Biochemist: The target is a Post-SET domain-containing protein from Mycobacteriaceae.

Target sequence: MIEDHPWRFTNHSCEPNAVVRGRHLVSLTAIEVGDEVTFNYNTTEYVLAEPFVCNCGSPRCVGAVRGFVHLRDAERRQLLPLLASHLVAVFDTEASSYRPSARQSP

Starting minibinder: PSEEEREELRRRIREIAERYIREGMSDEELDRRIDALGIPPDEYMVIIVPPKEPDGELYLLVDFFPSQ

This is the structural model for those sequences.
């Protein structure tokens, strides 16, 4: 007898249908009972304890899902609208620490 | 919780979610208000589906499951 409901399962996607807000999910697209619910794990995890390879095939796929800390600057900016609030603070702090005017190329 | 309790919780969660979406409630306040309902945090999941149009109806998916 199956007691788990299919929509209780969440997975990573580089093109997700949901975003994490606090401890809850907000959909980005239509989600029905029975649909797989996906979010980008790099928007919630600063470092992922068990990194894995994503084979989603998206042109925006990061390939290796390792956490926000490992994202390139362009990848961080692309995900900014989806970041959990604790990672928004981290993004702001790490961008401030690098201050573009203070980090001039020679 | 019973089916009637689940329906009541969905209704209360919907009221909170509507304020979150329409009134600019913070993510922290969203969590706090839902926590105040007393549901064990590992026994439910909430998905808020915002309306496509500003005056549309908010849609809510709530599942309850046993702790395992």
């Amino acid at each position: 007898m199956i007691e788990d409901h299919p929509w209780r399962f969440t997975n990573h996607s580089c093109e997700p249908n949901a975003v994490v807000r606090g401890r809850h999910l907000v959909s980005l697209t239509a989600i029905e009972v029975g649909d797989e619910v996906t979010f980008n794990y790099n928007t919630t995890e600063y470092v992922l304890a068990e990194p894995f390879v994503c084979n989603c095939g998206s042109p925006r796929c990061v390939g290796a899902v390792r956490g926000f800390v490992h994202l390139r600057d362009a990848e961080r900016r692309q995900l900014l609208p989806l970041l959990a609030s604790h990672l928004v603070a981290v993004f702001d702090t790490e961008a401030s620490s690098y201050r573009p005017s203070a980090r001039q190329s020679p | 919780p019973s089916e009637e309790e689940r329906e009541e919780l969905r209704r209360r969660i919907r009221e909170i979610a509507e304020r979150y979406i329409r009134e600019g409630m913070s993510d922290e306040e969203l969590d706090r208000r839902i926590d105040a309902l007393g549901i064990p945090p590992d026994e439910y999941m909430v998905i808020i589906v915002p309306p496509k149009e500003p005056d549309g109806e908010l849609y809510l998916l709530v599942d309850f499951f046993p702790s395992q």

Structures and binding outcomes alike are computed from modelled interfaces, not measured.

The first trial puts tyrosine in place of the binder's Ile34, glutamine in place of Ile47 and tryptophan in place of Leu61. Helical Ile34 touches target His24, while the two strand residues share target Trp7. Which way is binding predicted to move?

Structural biologist: Downward. Tyr34 hydrogen-bonds to target His24, but the pose shifts and both strand positions leave Trp7. Lost hydrophobic packing may be responsible.

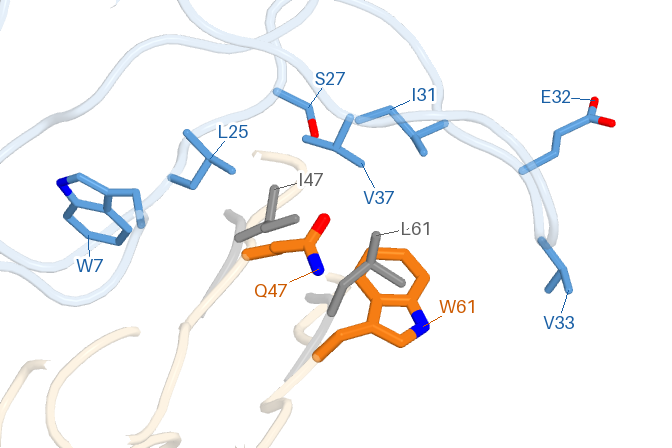
Gln47 and Trp61 near target Trp7, Leu25 and Ile31, with old side chains gray, new ones orange and target residues blue. In every panel, a dashed line is a polar contact in that particular model; the text counts only contacts that most of the models share.

Biochemist: Next come glutamate in place of Asp27, which rests against target Arg21, and phenylalanine in place of Asp31, which hydrogen-bonds to target His24 and the Arg23 backbone. Would this variant bind less well in the model?

Structural biologist: Yes, far less well, with no reliable pose. Phenylalanine cannot make those helix-anchoring bonds, a plausible cause.

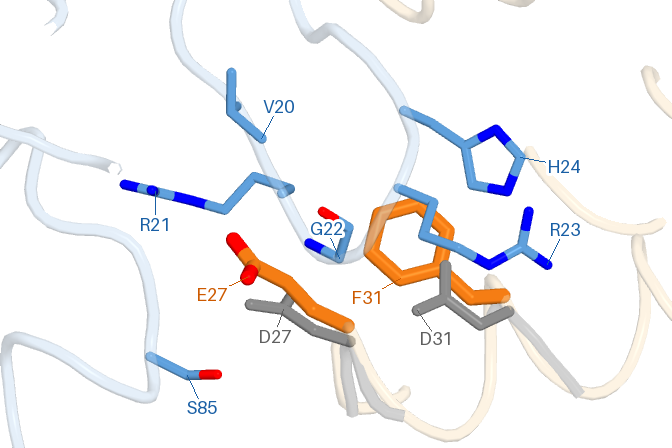
Glu27 and Phe31, overlaid on the earlier pose, near target Arg21, Arg23 and His24.

Biochemist: Does serine alone in place of Asp27, beside target Arg21, enhance predicted affinity?

Structural biologist: No, it diminishes it. The pose is uncertain, so I can only suspect that the arginine favors a negative neighbor.

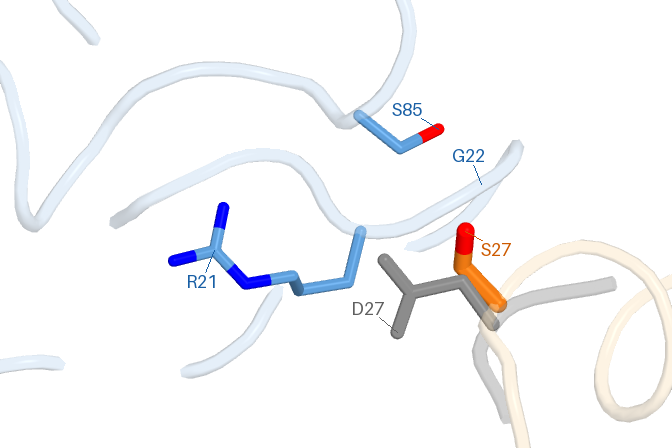
Ser27 near target Arg21 and Gly22.

Biochemist: Would that serine, plus tyrosine in place of Phe65, a loop residue without steady target contact, be a predicted gain or loss?

Structural biologist: A loss, again without a dependable pose. Tyrosine brings no evident rescue.

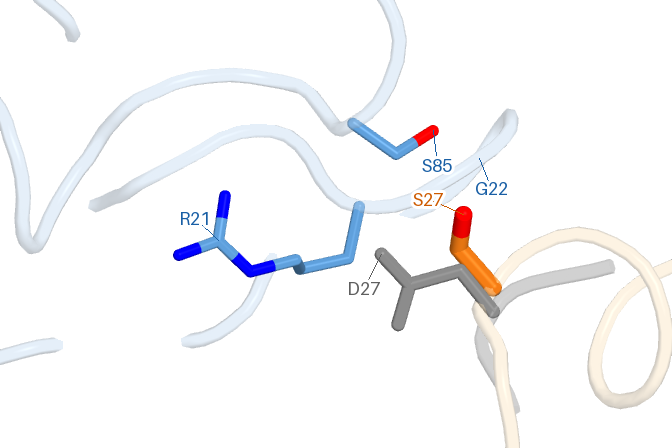
Ser27 near target Arg21, Gly22 and Ser85.

Biochemist: Where does leucine in place of Asp27, facing target Arg21, push predicted binding?

Structural biologist: Sharply downward, and the placement is unresolved. A greasy side chain probably suits this charged spot poorly.

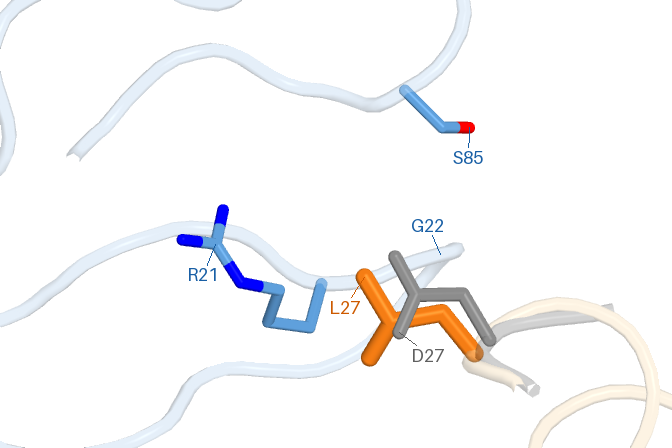
Leu27, overlaid on the earlier pose, near target Arg21.

Biochemist: Now the strands take glutamine in place of Met45, which lies against target Trp7, and lysine in place of Tyr59, which grazes target Ile31. Is weaker binding expected?

Structural biologist: No, stronger, and this becomes the running best. Gln45 only brushes target Thr10 and Leu25, while Lys59 hydrogen-bonds to the Ile31 backbone. That bond may help, though neither substitution is tested alone.

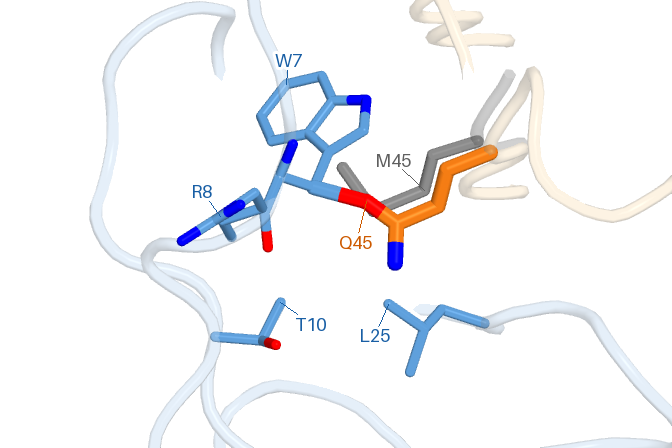
Gln45 near target Trp7, Thr10 and Leu25.

Biochemist: Take isoleucine in place of Asp31, histidine in place of Lys59 and phenylalanine in place of Asp63. The first two old residues hydrogen-bond to the target; Asp63 has no steady contact here. Is predicted affinity enhanced?

Structural biologist: No, greatly diminished, with no trustworthy pose. Removing two polar anchors could explain it.

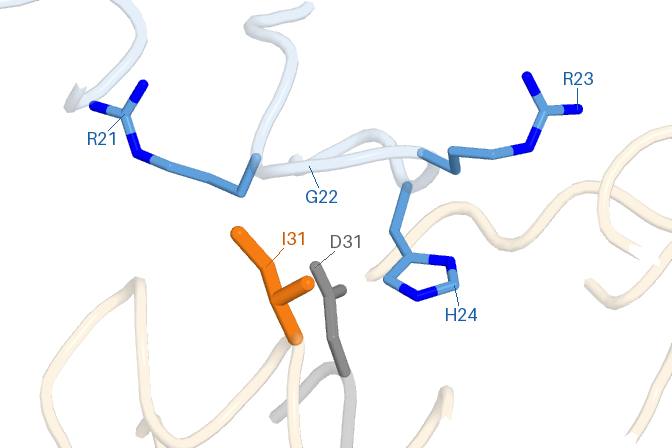
Ile31 of the binder near target Arg23 and His24.

Biochemist: Is glutamine in place of Pro1, which has no lasting target contact, a computed gain or loss?

Structural biologist: A gain, and it joins the running best. Gln1 has no lasting contact either, so the interface offers no explanation.

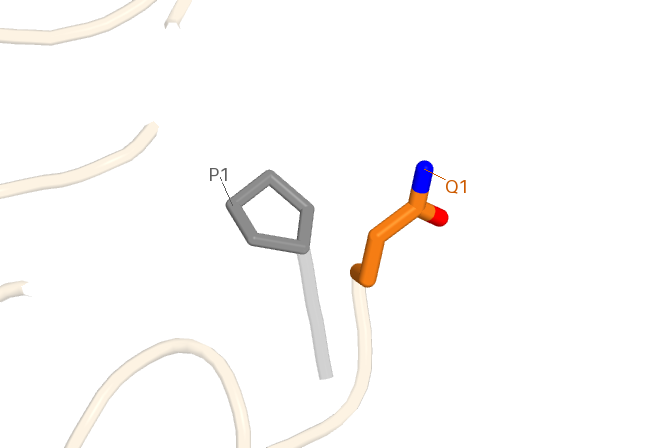
Gln1, with no target residue close enough to draw.

Biochemist: Next are asparagine in place of Asp27, aspartate in place of Pro50 and alanine in place of Pro66. Asp27 meets target Arg21, loop residue Pro50 meets target Val26, and Pro66 has no steady partner. Which way does the prediction go?

Structural biologist: Steeply downward. Asn27 still touches target Arg21, but binder Tyr20 leaves it. Asp50 trades its packing for a backbone hydrogen bond to target Ser27. Both the lost charge at 27 and the lost packing could matter.

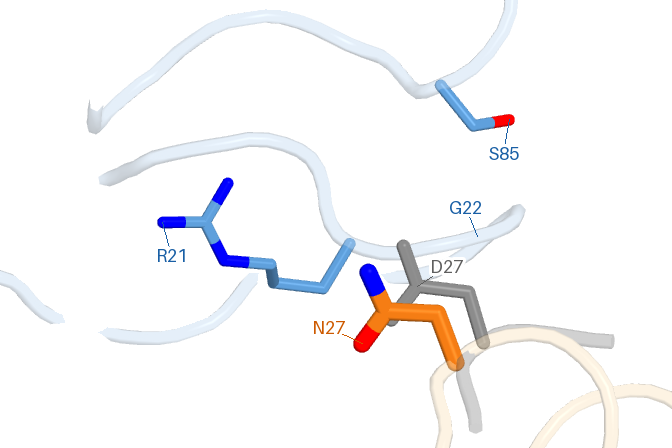
Asn27 near target Arg21 and Gly22.

Biochemist: Consider glutamate in place of Leu30, histidine in place of Tyr44 and arginine in place of Lys59. Leu30 and Tyr44 flank target His24, and Lys59 now pairs with target Glu32. Would modelled binding be weaker?

Structural biologist: Yes, much weaker. Glu30 stays against target His24, but His44 leaves it and binder Asp31 loses its hydrogen bond there. Arg59 bonds to the target's Ile31 backbone without the salt bridge. Disturbing the histidine's surroundings is one likely cost.

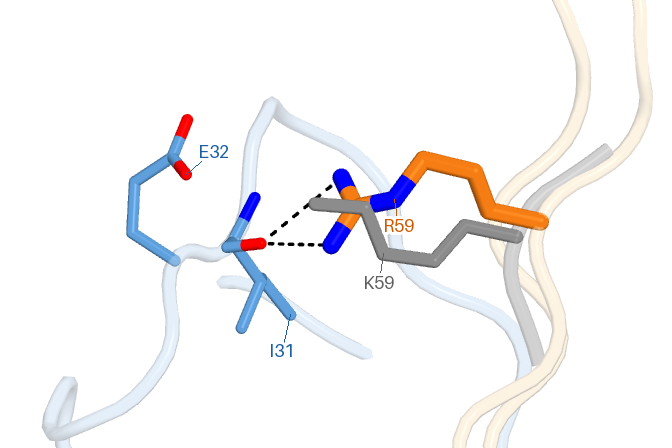
Arg59 near target Ile31 and Glu32.

Biochemist: Does alanine in place of Val49, a strand residue against target Ser27, improve computed affinity?

Structural biologist: No, it lowers it. Alanine hardly reaches that serine, and binder Asp63 loses target Trp7. The position seems to need more bulk.

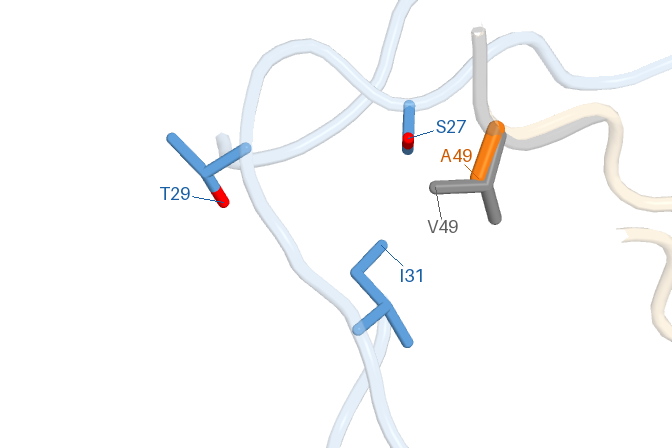
Ala49 near target Ser27, Thr29 and Ile31.

Biochemist: Would threonine in place of Asp63, currently touching target Trp7, be a predicted gain or loss?

Structural biologist: Neither, so the running best stands. Thr63 finds no steady partner, suggesting the aspartate's contact contributes little.

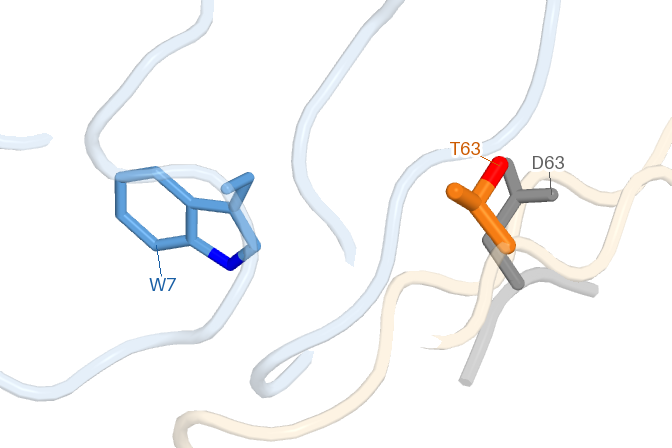
Thr63 near target Trp7.

Biochemist: That threonine now comes with tyrosine in place of Arg14 and asparagine in place of Glu23, both first-helix positions without steady contact. Where does predicted binding go?

Structural biologist: Upward, and all three are carried forward. Tyr14 packs against target Ile2, while Asn23 stays unengaged. Thr63 now touches target His5 and Pro6 and hydrogen-bonds to the His5 backbone. Since threonine alone is neutral, the helix substitutions probably matter, perhaps by securing the target's first strand.

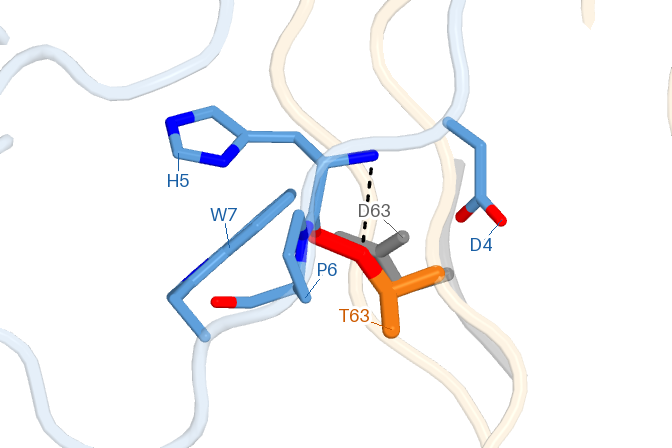
Thr63 near target His5, Pro6 and Trp7.

Biochemist: Would tyrosine in place of Gln45, which now rests on target Trp7, weaken modelled binding?

Structural biologist: Yes, greatly. Tyr45 touches target Pro6, Trp7 and Leu25 and hydrogen-bonds to Thr10, yet binder Phe65 loses its hold on target Trp7 and Arg8. The added ring may displace a more useful contact.

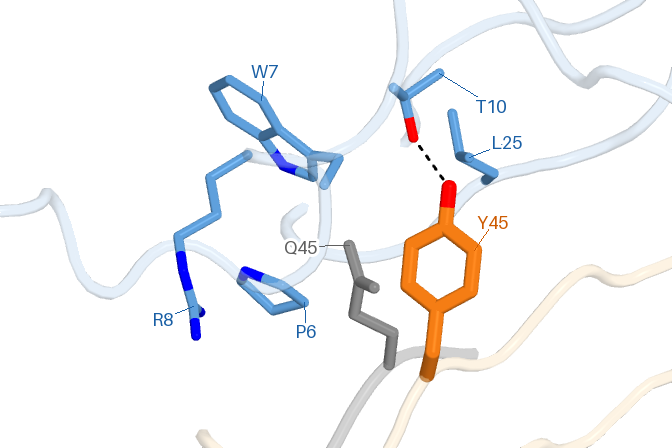
Tyr45 near target Pro6, Trp7, Thr10 and Leu25.

Biochemist: Ile48 pairs its backbone with target Leu25 and Ser27 and packs against Val26. Does proline in its place raise predicted affinity?

Structural biologist: No, it falls drastically, and no convincing pose emerges. Proline lacks an amide hydrogen, so it probably breaks the strand pairing.

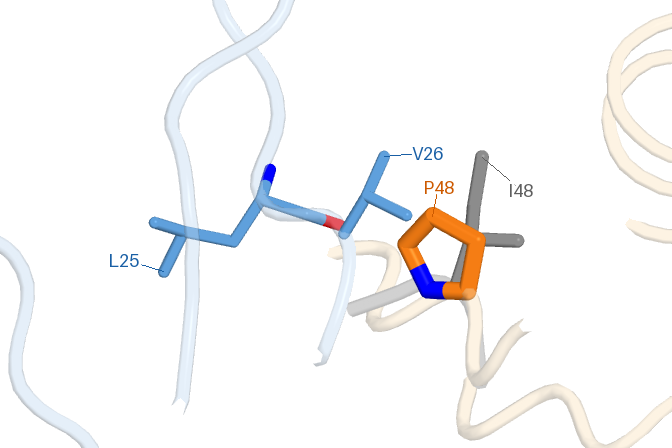
Pro48, overlaid on the earlier pose, near target Leu25 and Val26.

Biochemist: What about leucine in place of that same Ile48, with leucine in place of Asp35, which salt-bridges target Arg23: a predicted gain or loss?

Structural biologist: A large loss. Leu48 keeps the strand contacts, but Leu35 merely touches the arginine, the pose shifts, and binder Asp31 loses its own bridge to it. The missing charge pairs are my leading suspect.

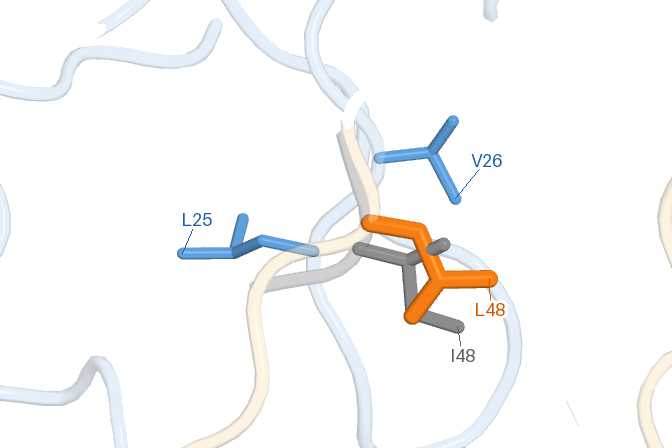
Leu48 near target Leu25 and Val26.

Biochemist: Next come arginine in place of Glu28, tyrosine in place of Val46 and valine in place of Ile48. Glu28 has no steady contact; the others pair with the target strand at Leu25. Which way does computed binding move?

Structural biologist: Far downward. Tyr46 contacts target His24 but loses the backbone bond, and Val48 keeps its pairing but loses target Val26. Arg28 stays unengaged. The ring may crowd the site, since binder Ile34 leaves His24.

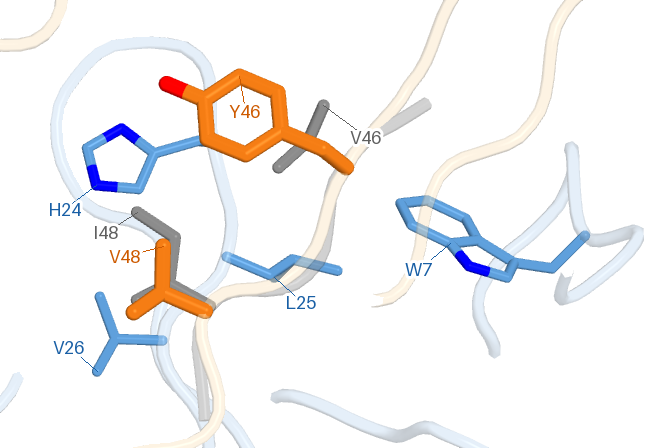
Tyr46 and Val48 near target His24, Leu25 and Val26.

Biochemist: Take proline in place of Leu30, glutamate in place of Leu60 and isoleucine in place of Phe64. Leu30 touches target His24, Leu60 pairs with target Met1 and Glu3 and packs on Ile2, and Phe64 has no steady contact. Is binding expected to weaken?

Structural biologist: Yes, severely. Pro30 still touches the histidine, but the pose shifts and Glu60 disengages. Proline may distort the helix, and glutamate is a poor match for target Ile2.

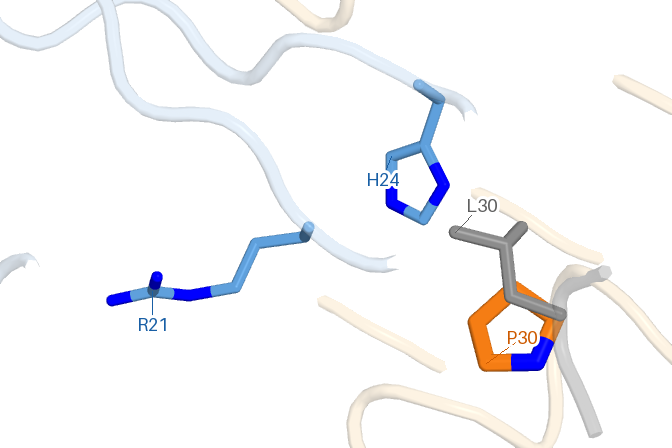
Pro30 near target Arg21 and His24.

Biochemist: Does glutamate in place of Asp27, by target Arg21, with arginine in place of Ile34, by target His24, enhance predicted affinity?

Structural biologist: No, it is much diminished, although Glu27 salt-bridges Arg21. Arg34 hydrogen-bonds to the target's Arg23 backbone but brings like charges together, and binder Tyr44 leaves His24. Repulsion may contribute.

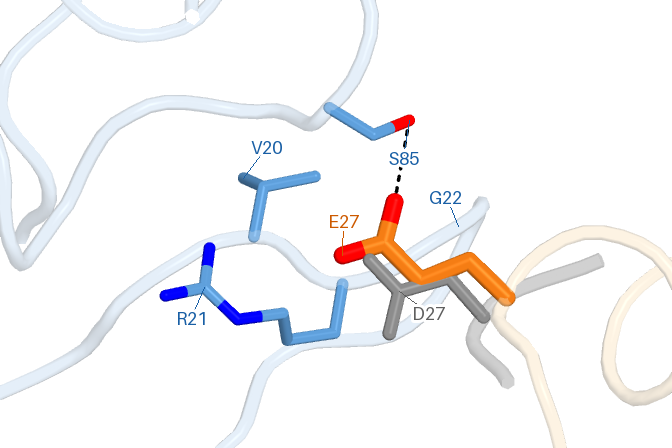
Glu27 near target Arg21 and Gly22.

Biochemist: Which design is best overall?

Structural biologist: The one carrying Gln1, Tyr14, Asn23, Gln45, Lys59 and Thr63. It is predicted to bind far better than the start, with a confidently modelled interface.

Final sequence: QSEEEREELRRRIYEIAERYIRNGMSDEELDRRIDALGIPPDEYQVIIVPPKEPDGELKLLVTFFPSQ

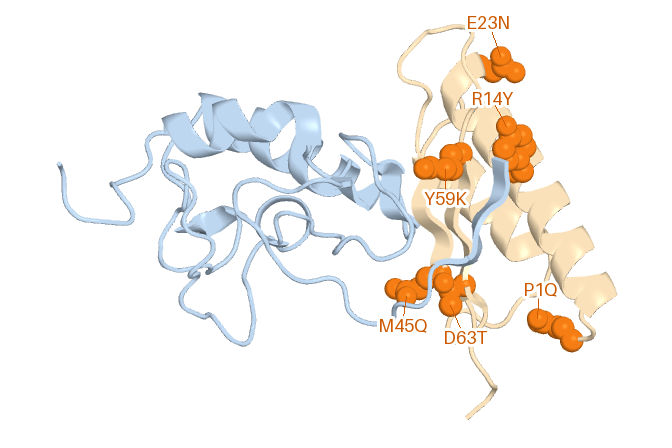
The final complex, with the target pale blue, the binder pale orange and side chains differing from the start as orange spheres.

Biochemist: What does this target want from a binder?

Structural biologist: The predictions favor pairing with two target strands: binder Val46 and Ile48 along Leu25 to Ser27, and binder residues 58 to 62 along Met1 to His5. They favor hydrophobic or aromatic side chains at binder positions 14 and 60 against target Ile2, 47 and 65 against Trp7, and 30, 34 and 44 around His24. Binder aspartates at 27, 31 and 35 suit target Arg21 and Arg23, Lys59 suits Glu32, and valine beats alanine at 49.

They disfavor proline at 48, tyrosine at 45 and removing the charge at 27. Less certainly, because these substitutions come in groups, they argue against hydrophobic residues at 31 or 35 and positive charge beside target Arg23.